The target is a CARD domain-containing protein from Mytilus, possibly a single domain of it, with the sequence: MLHTHQIQLQKNYMMFVHGVDCKTDIADHLYQSDVLSTDEKEEICNSALTELESNRILYHILFWKGEDAYTHLLEALKHGEYQDVATEMEKTELSDQEIQLCQIGKYNKV

The starting binder is a nanobody (VHH) with the sequence: DVQLQESGGGLVQAGGSLRLSCAASGSILNFVEVGWWRQAPGKEREFVARIEGFFLTELADSVKGRFTISIDSAENTLALQMNRLKPEDTAVYYCFAERALKYWGQGTQVTVSS

The site is largely helical, and residues are numbered sequentially along each chain, not by an antibody scheme. The binder's CDR1 lies against target Arg56, Ile57, His60 and Trp64. CDR2 meets target Gln10, Arg56 and an aromatic surface formed by Tyr13, Tyr59, His60, Phe63 and Trp64, while CDR3 reaches target Glu43, Glu53 and Ile57. Every judgment of binding comes from a prediction of the interface, so structures and outcomes alike are computed, not measured. Each design is compared with the best one so far, called the parent sequence.

The first design carries p.Phe54Ile in CDR2 and is expected to be a much weaker binder. The original phenylalanine rests against target Tyr59, His60, Phe63 and Trp64, whereas the isoleucine variant cannot be placed reliably on the target. A side chain that branches next to the backbone may fit this loop poorly. The parent sequence is retained.

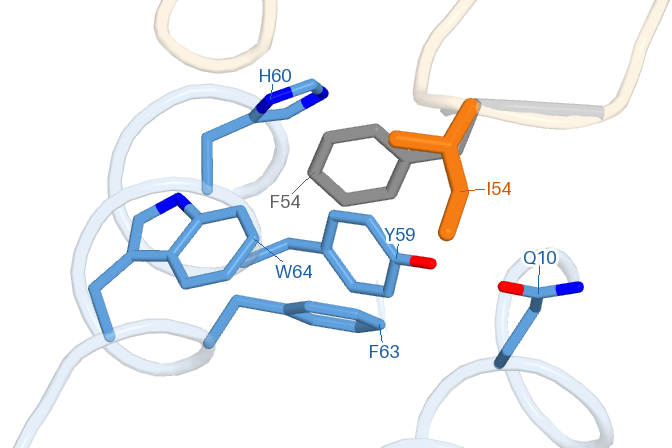
The p.Phe54Ile variant is overlaid on the parent's pose, with the old side chain gray, the new one orange, and target Gln10, Tyr59, His60, Phe63 and Trp64 blue. These views use one predicted model apiece and draw its polar contacts as dashes; the text follows the consensus of the predictions, so the two can differ.

In CDR1, p.Glu33Ile is computed to be favorable and enters the parent sequence. Glutamate forms a salt bridge with target Arg56, which isoleucine only grazes. Binder Arg50 now lies near that same positive charge, and binder Leu29 and Leu56 lose their packing against target Trp64 and Tyr13, respectively. These changes do not explain the gain, but they suggest that this salt bridge is dispensable.

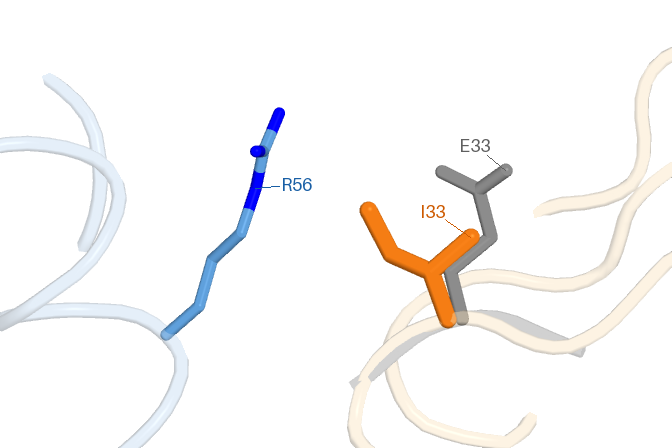
The mutation p.Glu33Ile is shown beside target Arg56.

With p.Phe54Pro, the nanobody is expected to be a weaker binder, and the mutation is dropped. Proline keeps a contact with target Val110 but leaves Tyr59, His60, Phe63 and Trp64. The backbone hydrogen bond from binder Gly53 to target Tyr59 also disappears, although binder Leu56 regains target Tyr13. Proline's ring restricts the backbone and may impose an unsuitable shape on CDR2.

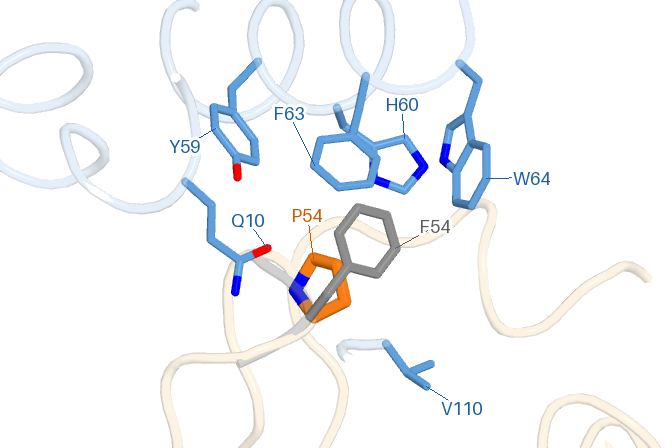
Target residues including Tyr59, His60, Phe63, Trp64 and Val110 accompany p.Phe54Pro.

The CDR3 mutation p.Ala100Ser is expected to give a stronger binder and is carried forward. Both alanine and serine make only marginal contact with target Glu43, Leu49 and Ile57. A small hydroxyl group may suit the polar surroundings of the glutamate, but no new contact accounts for the improvement.

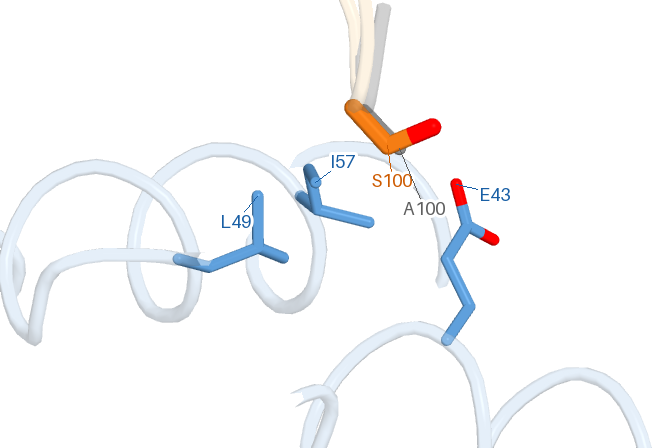
The mutation p.Ala100Ser appears with target Glu43, Leu49 and Ile57.

At the adjacent position, p.Arg99Ala is computed to be strongly unfavorable. Arginine forms a salt bridge with target Glu43 and lies against both that residue and Ile57; with alanine, no dependable complex is predicted. A methyl group offers neither the charge nor the reach of arginine, which probably explains the loss. Arg99 stays.

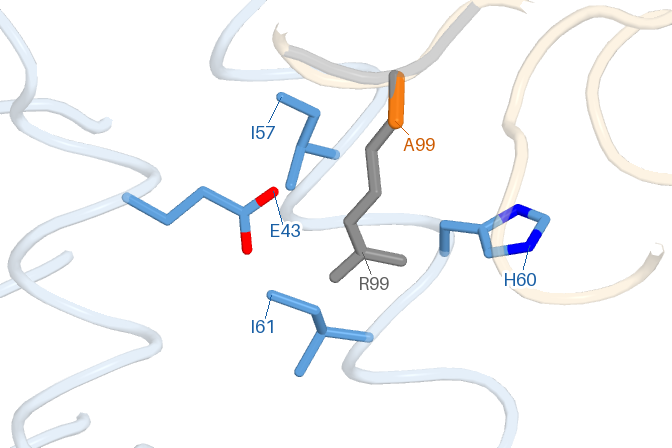
The p.Arg99Ala variant is overlaid on the parent's pose near target Glu43, Ile57, His60 and Ile61.

Introducing p.Phe31Leu into CDR1 leaves predicted binding essentially unchanged, and the parent sequence stands. The backbone hydrogen bond to target His60 gives way to a glancing contact, and binder Ile33 eases away from target Arg56. Because position 31 engages the target through its main chain, the side chain may matter little.

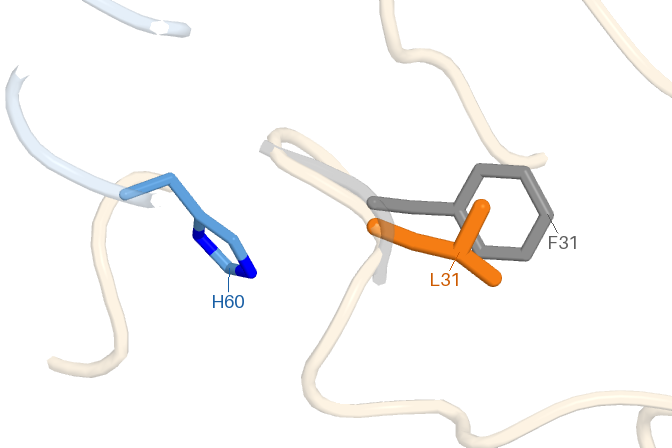
Target His60 is drawn beside p.Phe31Leu.

The double mutant p.Gly53Ala/p.Ser100Ala, spanning CDR2 and CDR3, is expected to be a far weaker binder and is set aside. In the parent sequence, the Gly53 backbone bonds to target Tyr59, and Ser100 sits at the edge of target Glu43, Leu49 and Ile57. The variant has no reliable pose for comparison. It undoes the favorable serine and adds a methyl group to CDR2, but this design alone cannot apportion the loss.

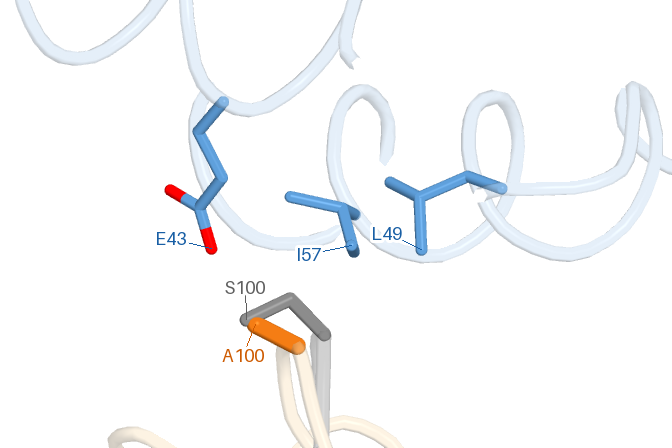
The p.Ser100Ala mutation is overlaid on the parent's pose with target Glu43, Leu49 and Ile57.

The pair p.Phe31Leu/p.Phe54Leu is computed to be favorable, and both leucines join the parent sequence. Leu31 keeps the backbone hydrogen bond to target His60. Leu54 also rests on His60 but gives up target Tyr59, Phe63 and Trp64. Nearby, binder Gly53 loses its bond to target Tyr59, and binder Leu56 settles against target Tyr13. Since p.Phe31Leu alone is neutral, the gain probably comes from Leu54. Unlike isoleucine or proline, leucine is hydrophobic without crowding the backbone, which may let CDR2 seat better.

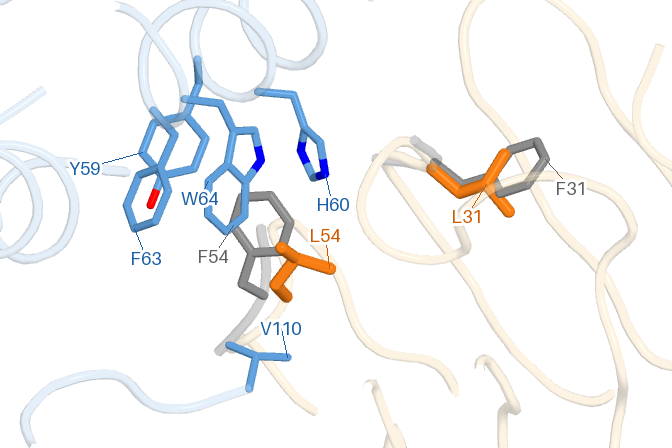
The pair p.Phe31Leu/p.Phe54Leu is shown with target Tyr59, His60, Phe63, Trp64 and Val110.

Further along CDR2, p.Phe55Gln is expected to produce a much weaker binder and is not kept. Phenylalanine lies against target Gln10 and Tyr13. Glutamine retains Gln10 and adds a hydrogen bond to its backbone, but loses Tyr13. The new polar interaction apparently cannot replace the packing between the two aromatic side chains.

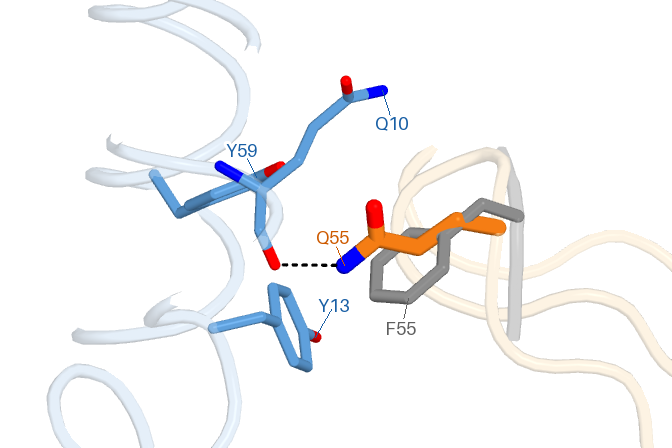
Target Gln10, Tyr13 and Tyr59 are drawn around p.Phe55Gln.

The design with p.Glu52Ile, also in CDR2, is computed to be highly unfavorable, so the glutamate remains. Glu52 forms a hydrogen bond with target Tyr13 and a salt bridge with target Arg56 while nestling against both. Isoleucine can make neither polar interaction, and the variant's placement is uncertain. With binder Glu33 already replaced, this carboxylate may be especially important for balancing the target arginine.

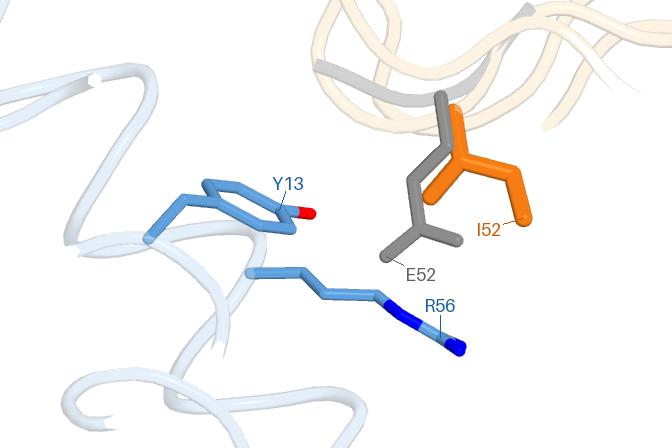
The p.Glu52Ile variant is overlaid on the parent's pose beside target Tyr13 and Arg56.

The CDR1 reversion p.Leu31Phe is computed to be about neutral, and Leu31 is retained. The backbone hydrogen bond to target His60 becomes a slight contact, at no evident cost. This supports the view that Leu54 supplies the benefit of the earlier leucine pair.

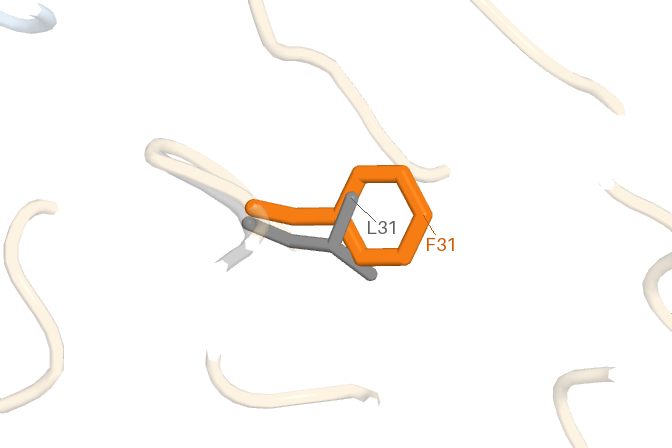
The mutation p.Leu31Phe is shown with no target residue near enough to be drawn.

A design combining p.Leu56Tyr/p.Ser100Val is expected to be a weaker binder and is not adopted. In CDR2, tyrosine keeps the leucine's contact with target Tyr13 and extends to Met14. In CDR3, valine presses against target Glu43, which serine only brushes. Binder Leu54 gains target Phe63 and Trp64, while binder Phe55 trades target Tyr13 for Phe63. That displacement, or a nonpolar group beside a carboxylate, could outweigh the added packing, but neither mutation is tested alone.

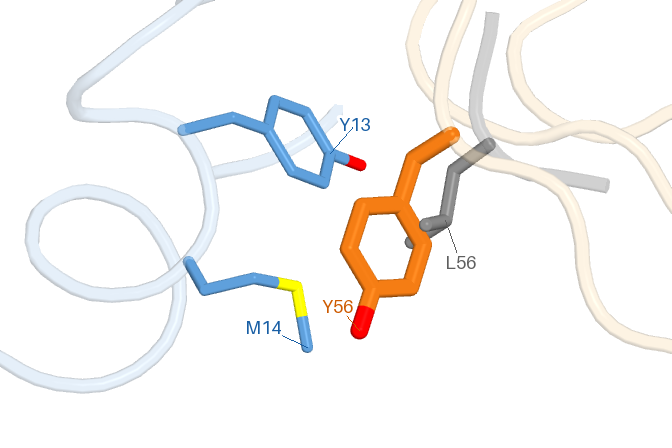
The p.Leu56Tyr mutation appears with target Tyr13 and Met14.

The mutation p.Phe55Met is computed to be markedly unfavorable, leaving the parent sequence in place. Methionine maintains contact with target Gln10 but not Tyr13, and a new hydrogen bond from binder Ser100 to target Glu43 does not compensate. Hydrophobicity alone thus seems insufficient here, perhaps because a flexible chain lacks the flat face of a ring.

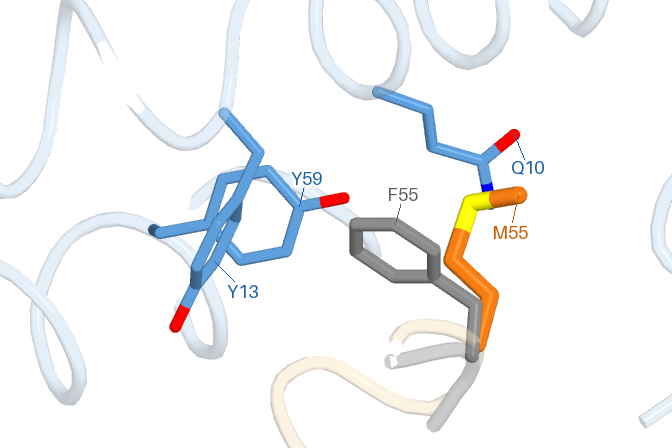
The mutation p.Phe55Met is shown among target Gln10, Tyr13 and Tyr59.

On its own, p.Gly53Ala is expected to bind about as well as the parent sequence, which keeps its glycine. Gly53 now only skims target Tyr13, Tyr59 and His60, whereas alanine fits against both tyrosines without clear benefit. The large loss with p.Gly53Ala/p.Ser100Ala may therefore reflect the missing serine or the earlier loop, in which Phe54 is present and Gly53 still bonds to the target.

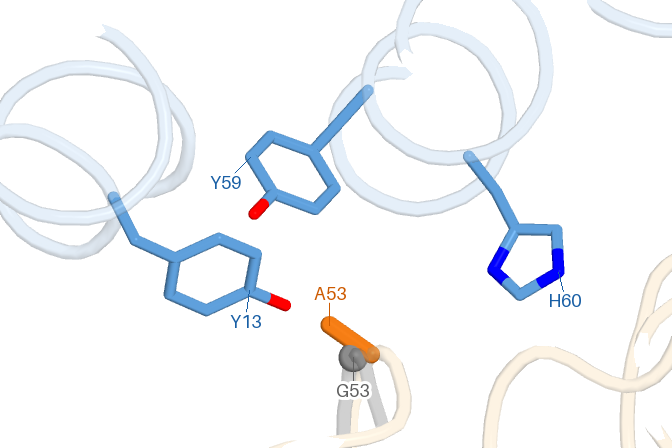
Target Tyr13, Tyr59 and His60 accompany p.Gly53Ala.

With p.Phe55Tyr, the design is expected to be a weaker binder, and phenylalanine is kept. Tyrosine holds on to target Gln10 but exchanges Tyr13 for Phe63 and Asn108, while binder Leu54 picks up target Phe63 and Trp64. The penalty is smaller than for glutamine or methionine, so the ring may help. All three replacements lose target Tyr13, however, which points to that contact as the important one.

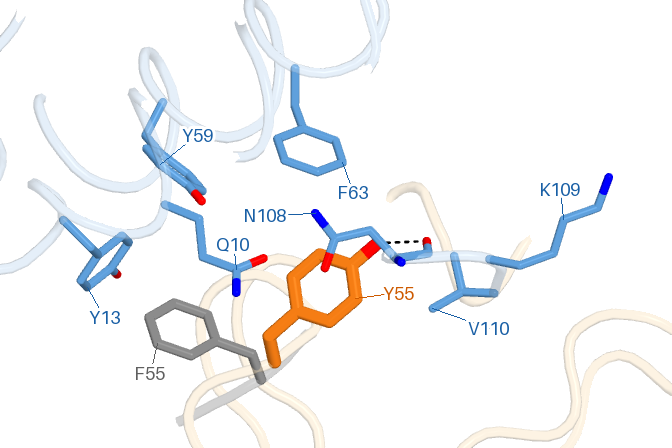
The mutation p.Phe55Tyr is drawn with target residues including Gln10, Tyr13, Phe63 and Asn108.

Together, p.Gly53Ser/p.Arg99Ala are computed to be strongly unfavorable, and neither is carried forward. No trustworthy pose emerges. Gly53 has only light contacts with target Tyr13, Tyr59 and His60 to lose, whereas Arg99 supplies the salt bridge to target Glu43 and packing against Ile57. Removing the arginine is already very costly in an earlier parent sequence and could suffice here, leaving the serine's effect unresolved.

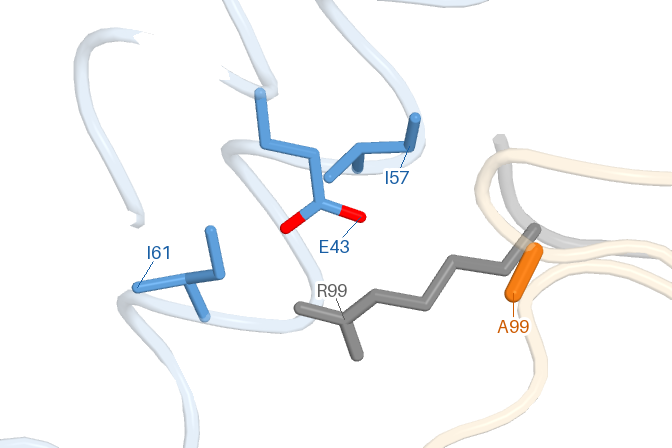
The p.Arg99Ala mutation is overlaid on the parent's pose with target Glu43, Ile57 and Ile61.

The best design overall is p.Phe31Leu/p.Glu33Ile/p.Phe54Leu/p.Ala100Ser. Its interface is predicted with confidence, and it is expected to be a much stronger binder than the starting nanobody. Its sequence is: DVQLQESGGGLVQAGGSLRLSCAASGSILNLVIVGWWRQAPGKEREFVARIEGLFLTELADSVKGRFTISIDSAENTLALQMNRLKPEDTAVYYCFAERSLKYWGQGTQVTVSS

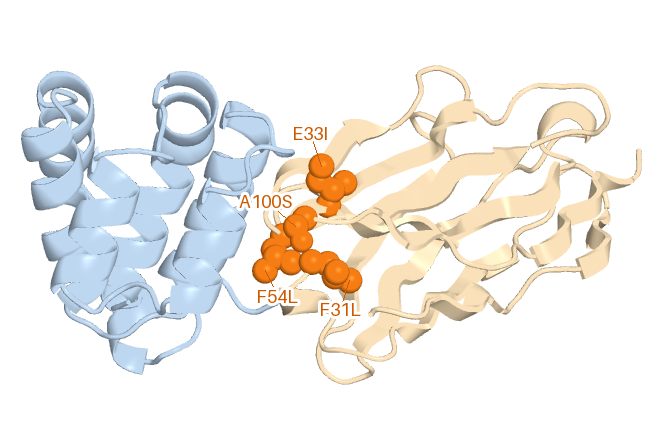
The whole final complex shows the target in pale blue, the binder in pale orange and the side chains that differ from the start as orange spheres.

Against this target, the predictions favor an interface carried by three binder side chains: a glutamate at 52 that links target Tyr13 and Arg56, a phenylalanine at 55 against target Gln10 and Tyr13, and an arginine at 99 that pairs with target Glu43 and covers Ile57. CDR1 supports them through backbone hydrogen bonds from Leu29 and Leu31 to target His60, and through Val32, which lies against target Arg56, Ile57 and His60.

Elsewhere in the binder, the predictions prefer isoleucine to glutamate at 33, leucine at 54 and a small polar serine at 100. Position 31 accepts leucine or phenylalanine, and position 53 accepts glycine or alanine when Leu54 and Ser100 are present. They disfavor isoleucine or proline at 54, removal of the charged side chain at 52 or 99, and changes that draw position 55 away from target Tyr13, even when new contacts form in exchange.